The target is a KTSC domain-containing protein from the archaeon Methanobrevibacter arboriphilus, and the sequence used here may be just one domain of it. The site is largely helical, with some neighbouring loop residues, and it presents acidic side chains alongside a leucine, a serine and a few aromatic rings.

Target sequence: MDRVPVNSKDLASVGYDPITQTLEVELLNKKIYHFYGVSNADHEDLLSADSHGTYFSKYIKEKYPYKKL

The binder is a 124-residue nanobody (VHH), starting from: QVQLVESGGGLVQAGGSLRLSCAASGFTSDYVNLAWFRRAPGKEREFVAAISGVYGTPYYTDSVKGRFTISRDHAKNTVSLQMNSLRPEDTAVYYCARFLRLSYYDSESNVKYWGQGTRVTVSA

Structure prediction before any mutation:
């Protein structure tokens, strides 16, 4: 999955597959997670946010099931 | 630091066209959600159009559908509103807006930053 870099103290890059609704998140420590059932709106709002880390923690991390890769 | 600067307003006859531009600067994200709102004299500010940051998905209030087109150019950090078939009821100050959540794209309370506005006057 292709990822775009983000300017964040917590996240290094973010990718999204709208067909599978899978959000891929790379952390600064290089660990990679998949979040499932993530809406297009939450993906766009994550990237649009003034703080990517704050948005992720508040609206993604606790809302969607995930798998560490 | 954060700035939204509108331009392109003016006086136009009914049936005419204008193109508004909003230059966005000072944001850390390259994917900011942006919108146009307007305020006619003596009325509340109302939603006109929005464009999402990542996919560029446009949204319009019903009264402007088919007449107005919102577009963005990430390379120039510019959002434009092409206004065709203008009517006297389109007369207003048009504001560029940075809004946070796509689910609330038409809510004034979801706007974090406003531009100064650009005046559009449509004469009969």

Every structure and binding outcome below comes from prediction, and none has been measured. Residues are numbered sequentially along each chain, not by an antibody scheme.

At the start, all three binder loops reach the target. In CDR1, S29 and Y31 meet target L47 and S48, while N33 hydrogen bonds to target D45 and S48. In CDR2, S52, V54 and Y55 gather around target E44. In CDR3, R101 and L102 engage target D45, and R98 and K112 form salt bridges with target D50. Each design is made from, and compared with, the best so far, called the incumbent.

## Design 1: Y55R

Y55R, in CDR2, leaves the modelled interaction about as strong as before. Like the tyrosine, the arginine hydrogen bonds to target H43 and lies against target E44, but it exchanges a backbone hydrogen bond to E44 for a salt bridge. The trade appears to be even, so a complementary charge is not automatically a gain. The starting design remains the incumbent.

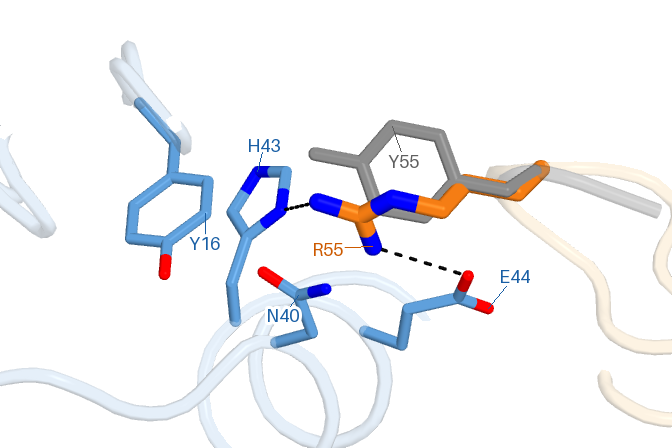
Binder Y55R, with the old side chain in gray, the new one in orange, and target Y16, N40, H43 and E44 in blue. These views use one predicted model apiece and draw its polar contacts as dashes; the text goes by what most predictions agree on, which may be fewer bonds.

## Design 2: V54Y

With V54Y, also in CDR2, the modelled interface improves. Valine rests against target E44 and L47 and hydrogen bonds to E44 through its backbone. Tyrosine preserves all of this and also reaches target H43. The larger ring probably helps by covering more of the helix surface without disturbing the backbone. This design becomes the incumbent.

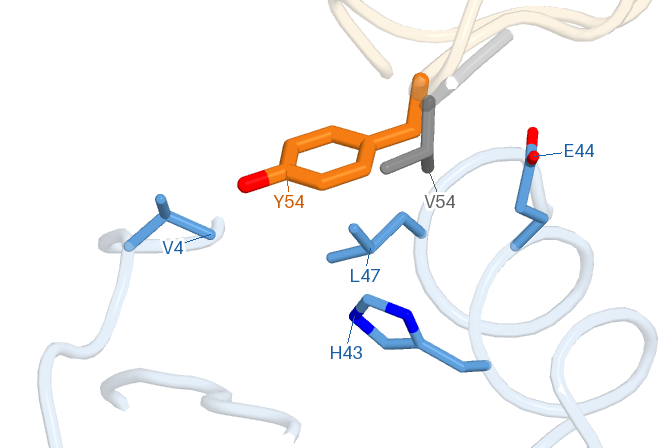
Binder V54Y with target V4, H43, E44 and L47.

## Design 3: V32Q+R101Y

V32Q+R101Y is much less likely to bind, by the model. In the incumbent, binder R101 forms salt bridges with target D42 and D45, hydrogen bonds to target Y55 and leans on target Y59. Tyrosine still meets both target rings but gives up the salt bridges. Binder position 32, in CDR1, only grazes target S48 either way, yet nearby S29 and N33 lose contacts with that serine. Either substitution could be responsible, and neither is kept.

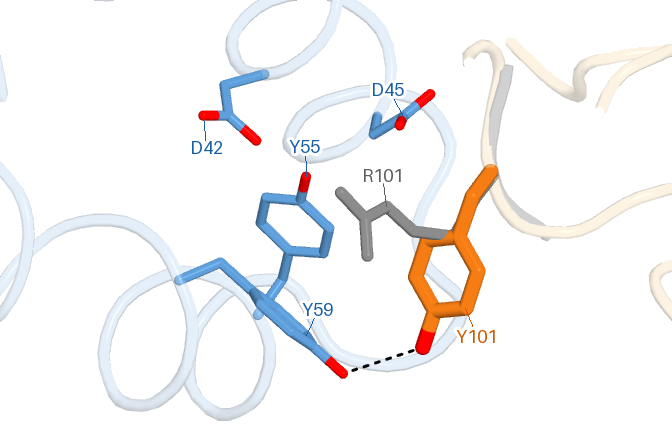
Binder R101Y with target D42, D45, Y55 and Y59.

## Design 4: R101S

The modelled interaction gets weaker with R101S. Serine manages a hydrogen bond to target D45, but the salt bridges and the contacts with the target tyrosines disappear. Binder Y55 also loses its hydrogen bond to target H43. In this incumbent, the reach and charge of arginine seem useful, and R101 stays.

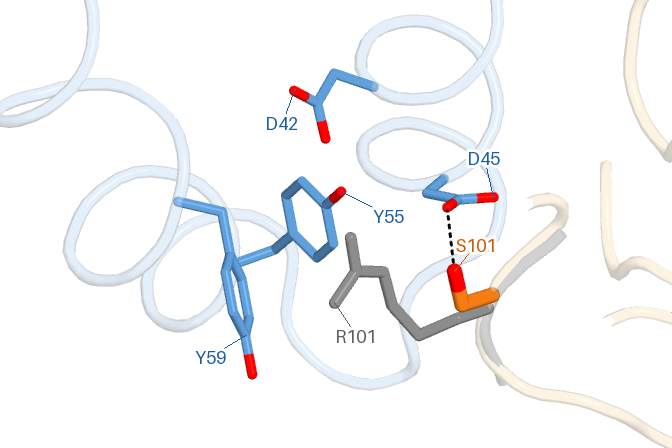
Binder R101S beside target D42, D45, Y55 and Y59.

## Design 5: S52T+Y54V

Under S52T+Y54V, the modelled interface deteriorates sharply. Threonine touches target E44 without making the serine's hydrogen bond, and the restored valine contacts only target L47. Hydrogen bonds from binder Y31, N33 and Y55 to the helix are lost too. Valine did more than this in the starting design, which suggests that T52 unsettles CDR2 on top of the cost of removing the tyrosine. The incumbent stands.

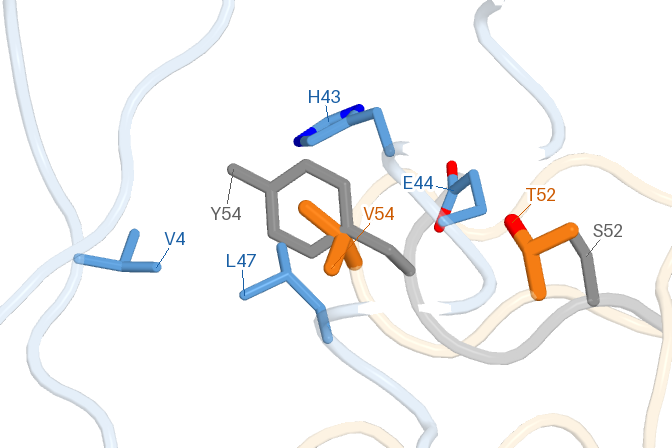
Binder S52T+Y54V with target V4, H43, E44 and L47.

## Design 6: Y31M+R101E

By the model, Y31M+R101E makes the nanobody far less likely to bind. The pair removes a CDR1 ring that lies on target L47 and puts a negative charge where arginine pairs with target D42 and D45. Repulsion is a plausible cause, but the binder cannot be placed reliably, so its new contacts are unknown and the two effects cannot be separated. Both substitutions are dropped.

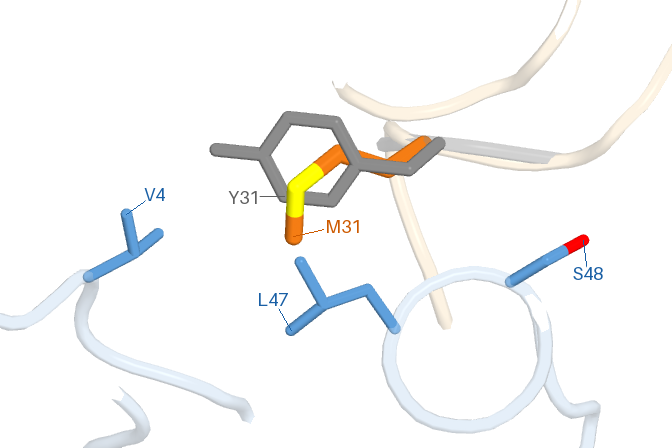
Binder Y31M with target V4, L47 and S48.

## Design 7: S29Q+Y54S

S29Q+Y54S greatly weakens the modelled interaction. In the incumbent, the small S29 hydrogen bonds to the backbone of target L47, and Y54 covers target H43, E44 and L47. Glutamine may be too long for the first role and serine too small for the second, though the prediction offers no dependable arrangement in which to check this. Neither is carried forward.

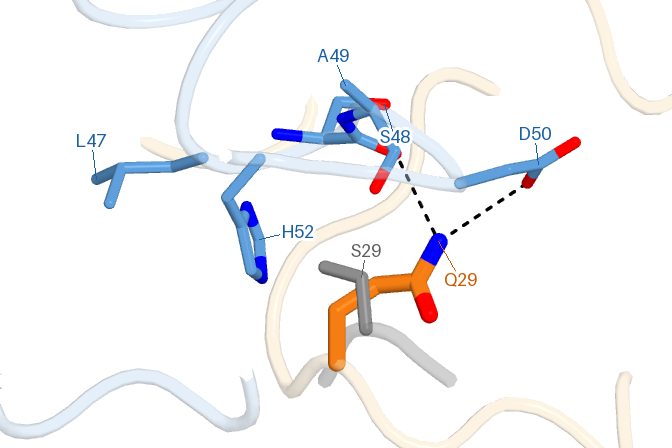
Binder S29Q with target L47, S48, A49, D50 and H52.

## Design 8: G53R

After G53R, the modelled interface deteriorates. This CDR2 glycine only brushes target E44, and arginine finds no consistent partner despite the acids nearby. Binder T28 gains a backbone hydrogen bond to target N7, but binder N33 loses hydrogen bonds to target D45 and S48, and binder Y54 loses its bond to target E44. Glycine probably permits a loop shape that serves the surrounding residues, and it is retained.

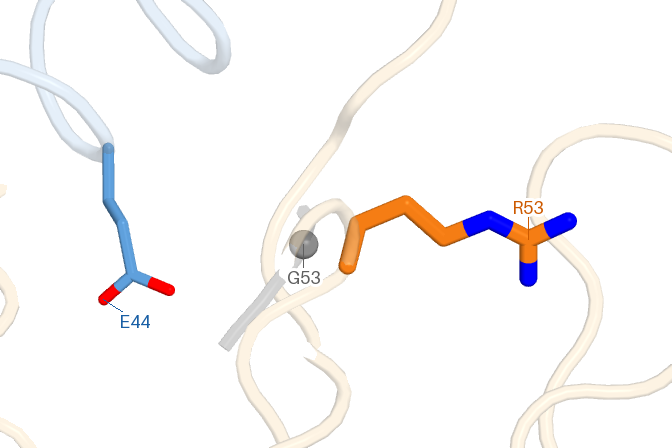
Binder G53R near target E44.

## Design 9: V32W+R98K

The modelled interaction becomes much weaker with V32W+R98K. At binder position 98, lysine keeps the salt bridge with target D50 and the bond to the backbone of target S48, but lacks arginine's additional hydrogen bond to that serine. Tryptophan, for all its bulk, hardly meets the target. Binder S29, Y31 and N33 lose contacts with target S48 while binder T28 gains bonds to target N7, A49 and H52, suggesting that CDR1 shifts. The cost cannot be assigned to either substitution alone, and the incumbent holds.

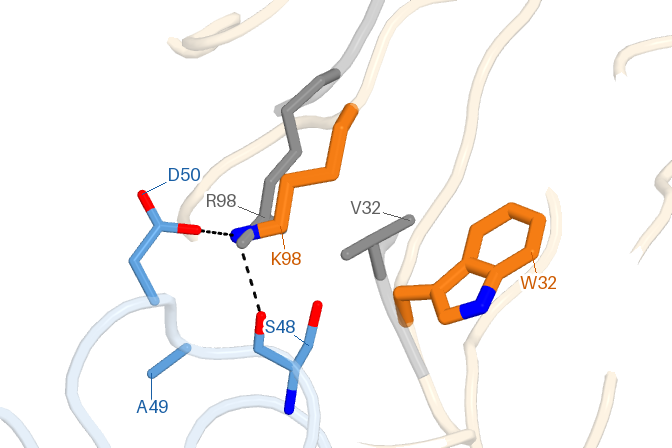
Binder V32W+R98K with target S48, A49 and D50.

## Design 10: S52E+L102Y

S52E+L102Y is far less likely to bind, by the model. Glutamate replaces a hydrogen bond to target E44 with a like charge close beside it, which is presumably unfavorable. In CDR3, tyrosine keeps the backbone bond to target D45 but loses leucine's packing against target A41, E44 and D45. Binder N33 and Y54 also lose hydrogen bonds. Both substitutions may contribute, and both are discarded.

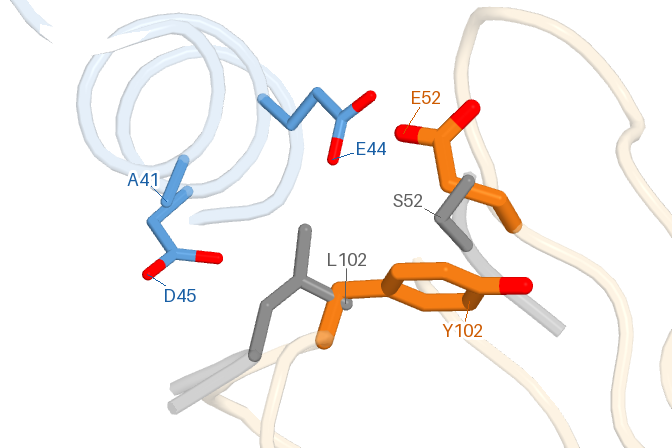
Binder S52E+L102Y with target A41, E44 and D45.

## Design 11: N33H+L102M

N33H+L102M strengthens the modelled interaction. Histidine retains asparagine's hydrogen bond to target D45 and its backbone bond to target S48. It gives up the side-chain bond to S48 and instead lies against both target E44 and S48. Methionine keeps only the backbone bond to target D45, and binder R101 loses its salt bridge with target D42. A ring that both packs and hydrogen bonds is a plausible source of the gain, although this design alone cannot show that. Both substitutions enter the new incumbent.

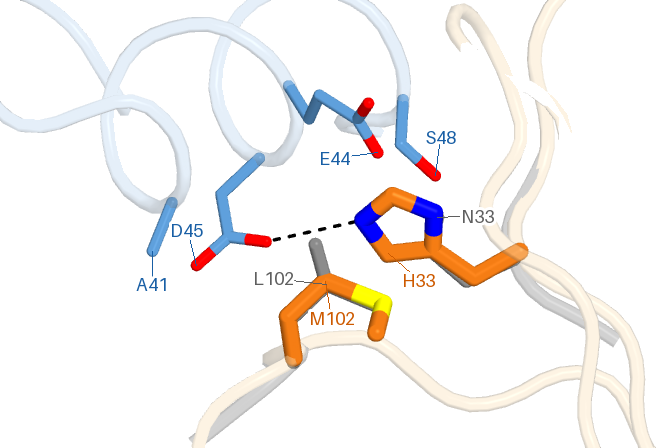
Binder N33H+L102M with target A41, E44, D45 and S48.

## Design 12: R98K

On its own, R98K leaves the nanobody less likely to bind, by the model. Lysine again holds target D50 and the backbone of target S48 while missing the serine's side chain. Binder S29 and Y31 again lose contacts with that serine, and new hydrogen bonds from binder T28, G53 and Y113 do not make up the difference. Arginine's branched tip apparently supplies a bonding geometry that charge alone cannot, so R98 stays.

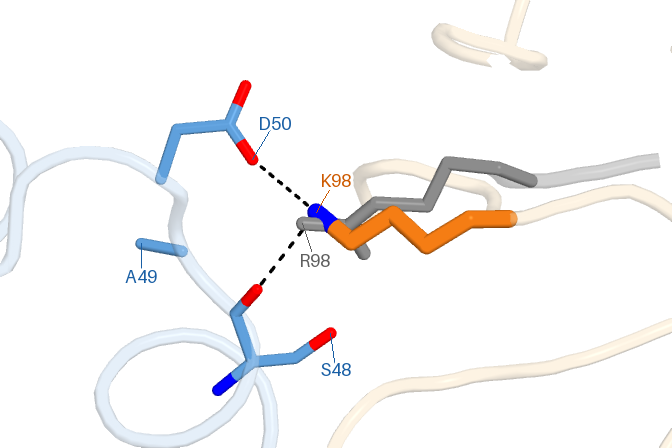
Binder R98K with target S48, A49 and D50.

## Design 13: V32S

With V32S, the modelled interface deteriorates severely. Valine and serine both make only glancing contact with target S48, and the sole loss elsewhere is the packing of binder T28 against target N7. The contacts do not explain so large an effect. Valine may instead support CDR1 from within the nanobody. The incumbent is unchanged.

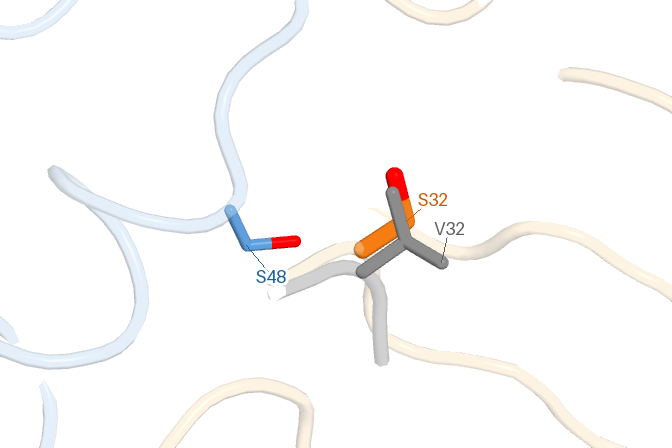
Binder V32S near target S48.

## Design 14: R101S+M102L

R101S+M102L is about as likely to bind as the incumbent, by the model. Serine gives up the salt bridge with target D45 and the contact with target Y59, while leucine regains packing against target E44. These effects may cancel, or R101 may matter less now that it no longer pairs with target D42. This sequence differs from design 4 only by N33H and fares better, which supports a benefit from the histidine. The incumbent keeps R101 and M102.

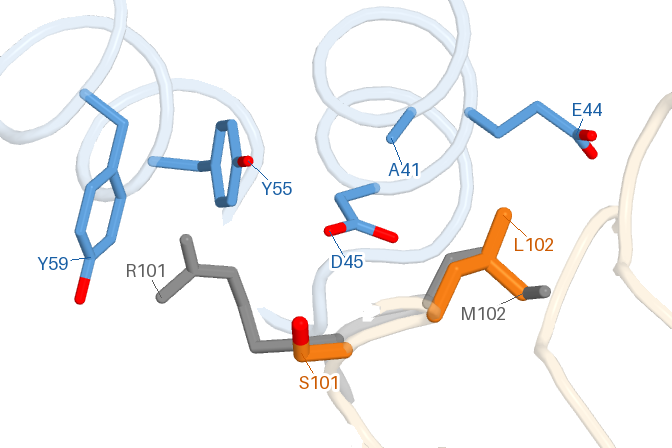
Binder R101S+M102L with target A41, E44, D45, Y55 and Y59.

## Design 15: S103R

The modelled interaction gets stronger with S103R, in CDR3. Neither side chain makes a lasting contact with the target, so direct contacts do not account for the gain. Extra positive charge may attract the acidic site from a distance, or the substitution may influence the shape of the loop. This design becomes the incumbent.

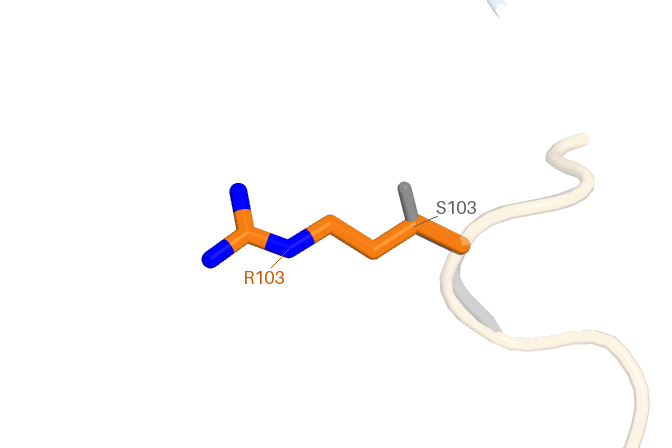
Binder S103R, with no target residue close enough to be drawn.

## Design 16: V32G

V32G makes the modelled interaction far weaker. Position 32 still only skims target S48, while binder R98 loses a hydrogen bond to that serine and binder Y113 gains one to target D50. Serine and glycine each carry a large predicted cost here, as do the pairs containing glutamine and tryptophan. Together they suggest that a compact hydrophobic side chain holds CDR1 in shape. V32 is kept.

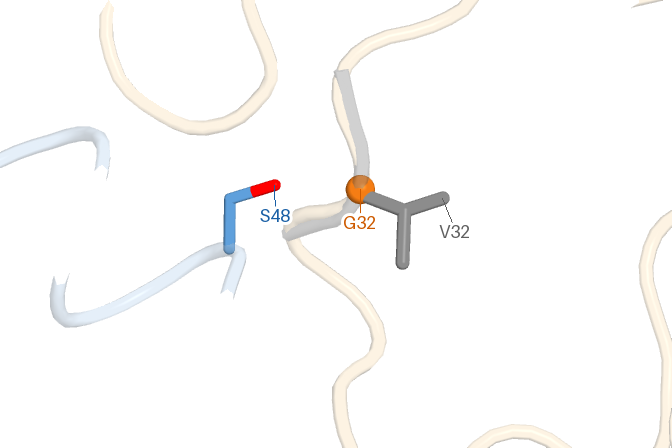
Binder V32G near target S48.

## What the target wants

The best design overall is design 15, which carries N33H+V54Y+L102M+S103R. By the model it is far more likely to bind than the starting nanobody, and its interface is predicted with confidence.

Final sequence: QVQLVESGGGLVQAGGSLRLSCAASGFTSDYVHLAWFRRAPGKEREFVAAISGYYGTPYYTDSVKGRFTISRDHAKNTVSLQMNSLRPEDTAVYYCARFLRMRYYDSESNVKYWGQGTRVTVSA

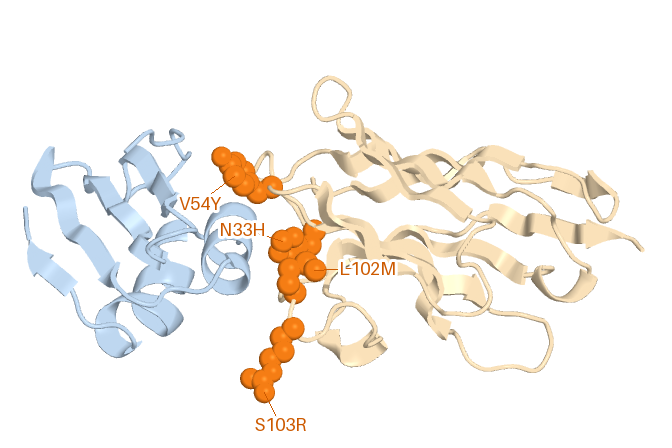
The final complex, with the target in pale blue, the binder in pale orange and the side chains that differ from the start as orange spheres.

The predictions favor a binder that covers the target from H43 to D50 with both packing and polar contacts. In CDR2, that means a small hydrogen bond donor at S52 for target E44, and aromatic rings at Y54 and Y55 along the helix, although arginine is tolerated at 55. In CDR1, S29 and Y31 hold target L47 and S48, and H33 supplies a polar ring that packs while bonding to target D45.

In CDR3, the predictions favor positive charge. R98 and K112 pair with target D50, with arginine preferred to lysine at 98. R101 pairs with target D45, though its value seems to depend on the surrounding sequence, and R103 helps without a steady contact. Position 102 bonds through its backbone, with no clear preference between leucine and methionine.

The predictions argue against placing acidic residues opposite target E44 or D45, although these appear only in paired substitutions. They also argue against replacing binder V32 or putting a bulky side chain at G53: both scarcely touch the target, yet they probably position the residues that do.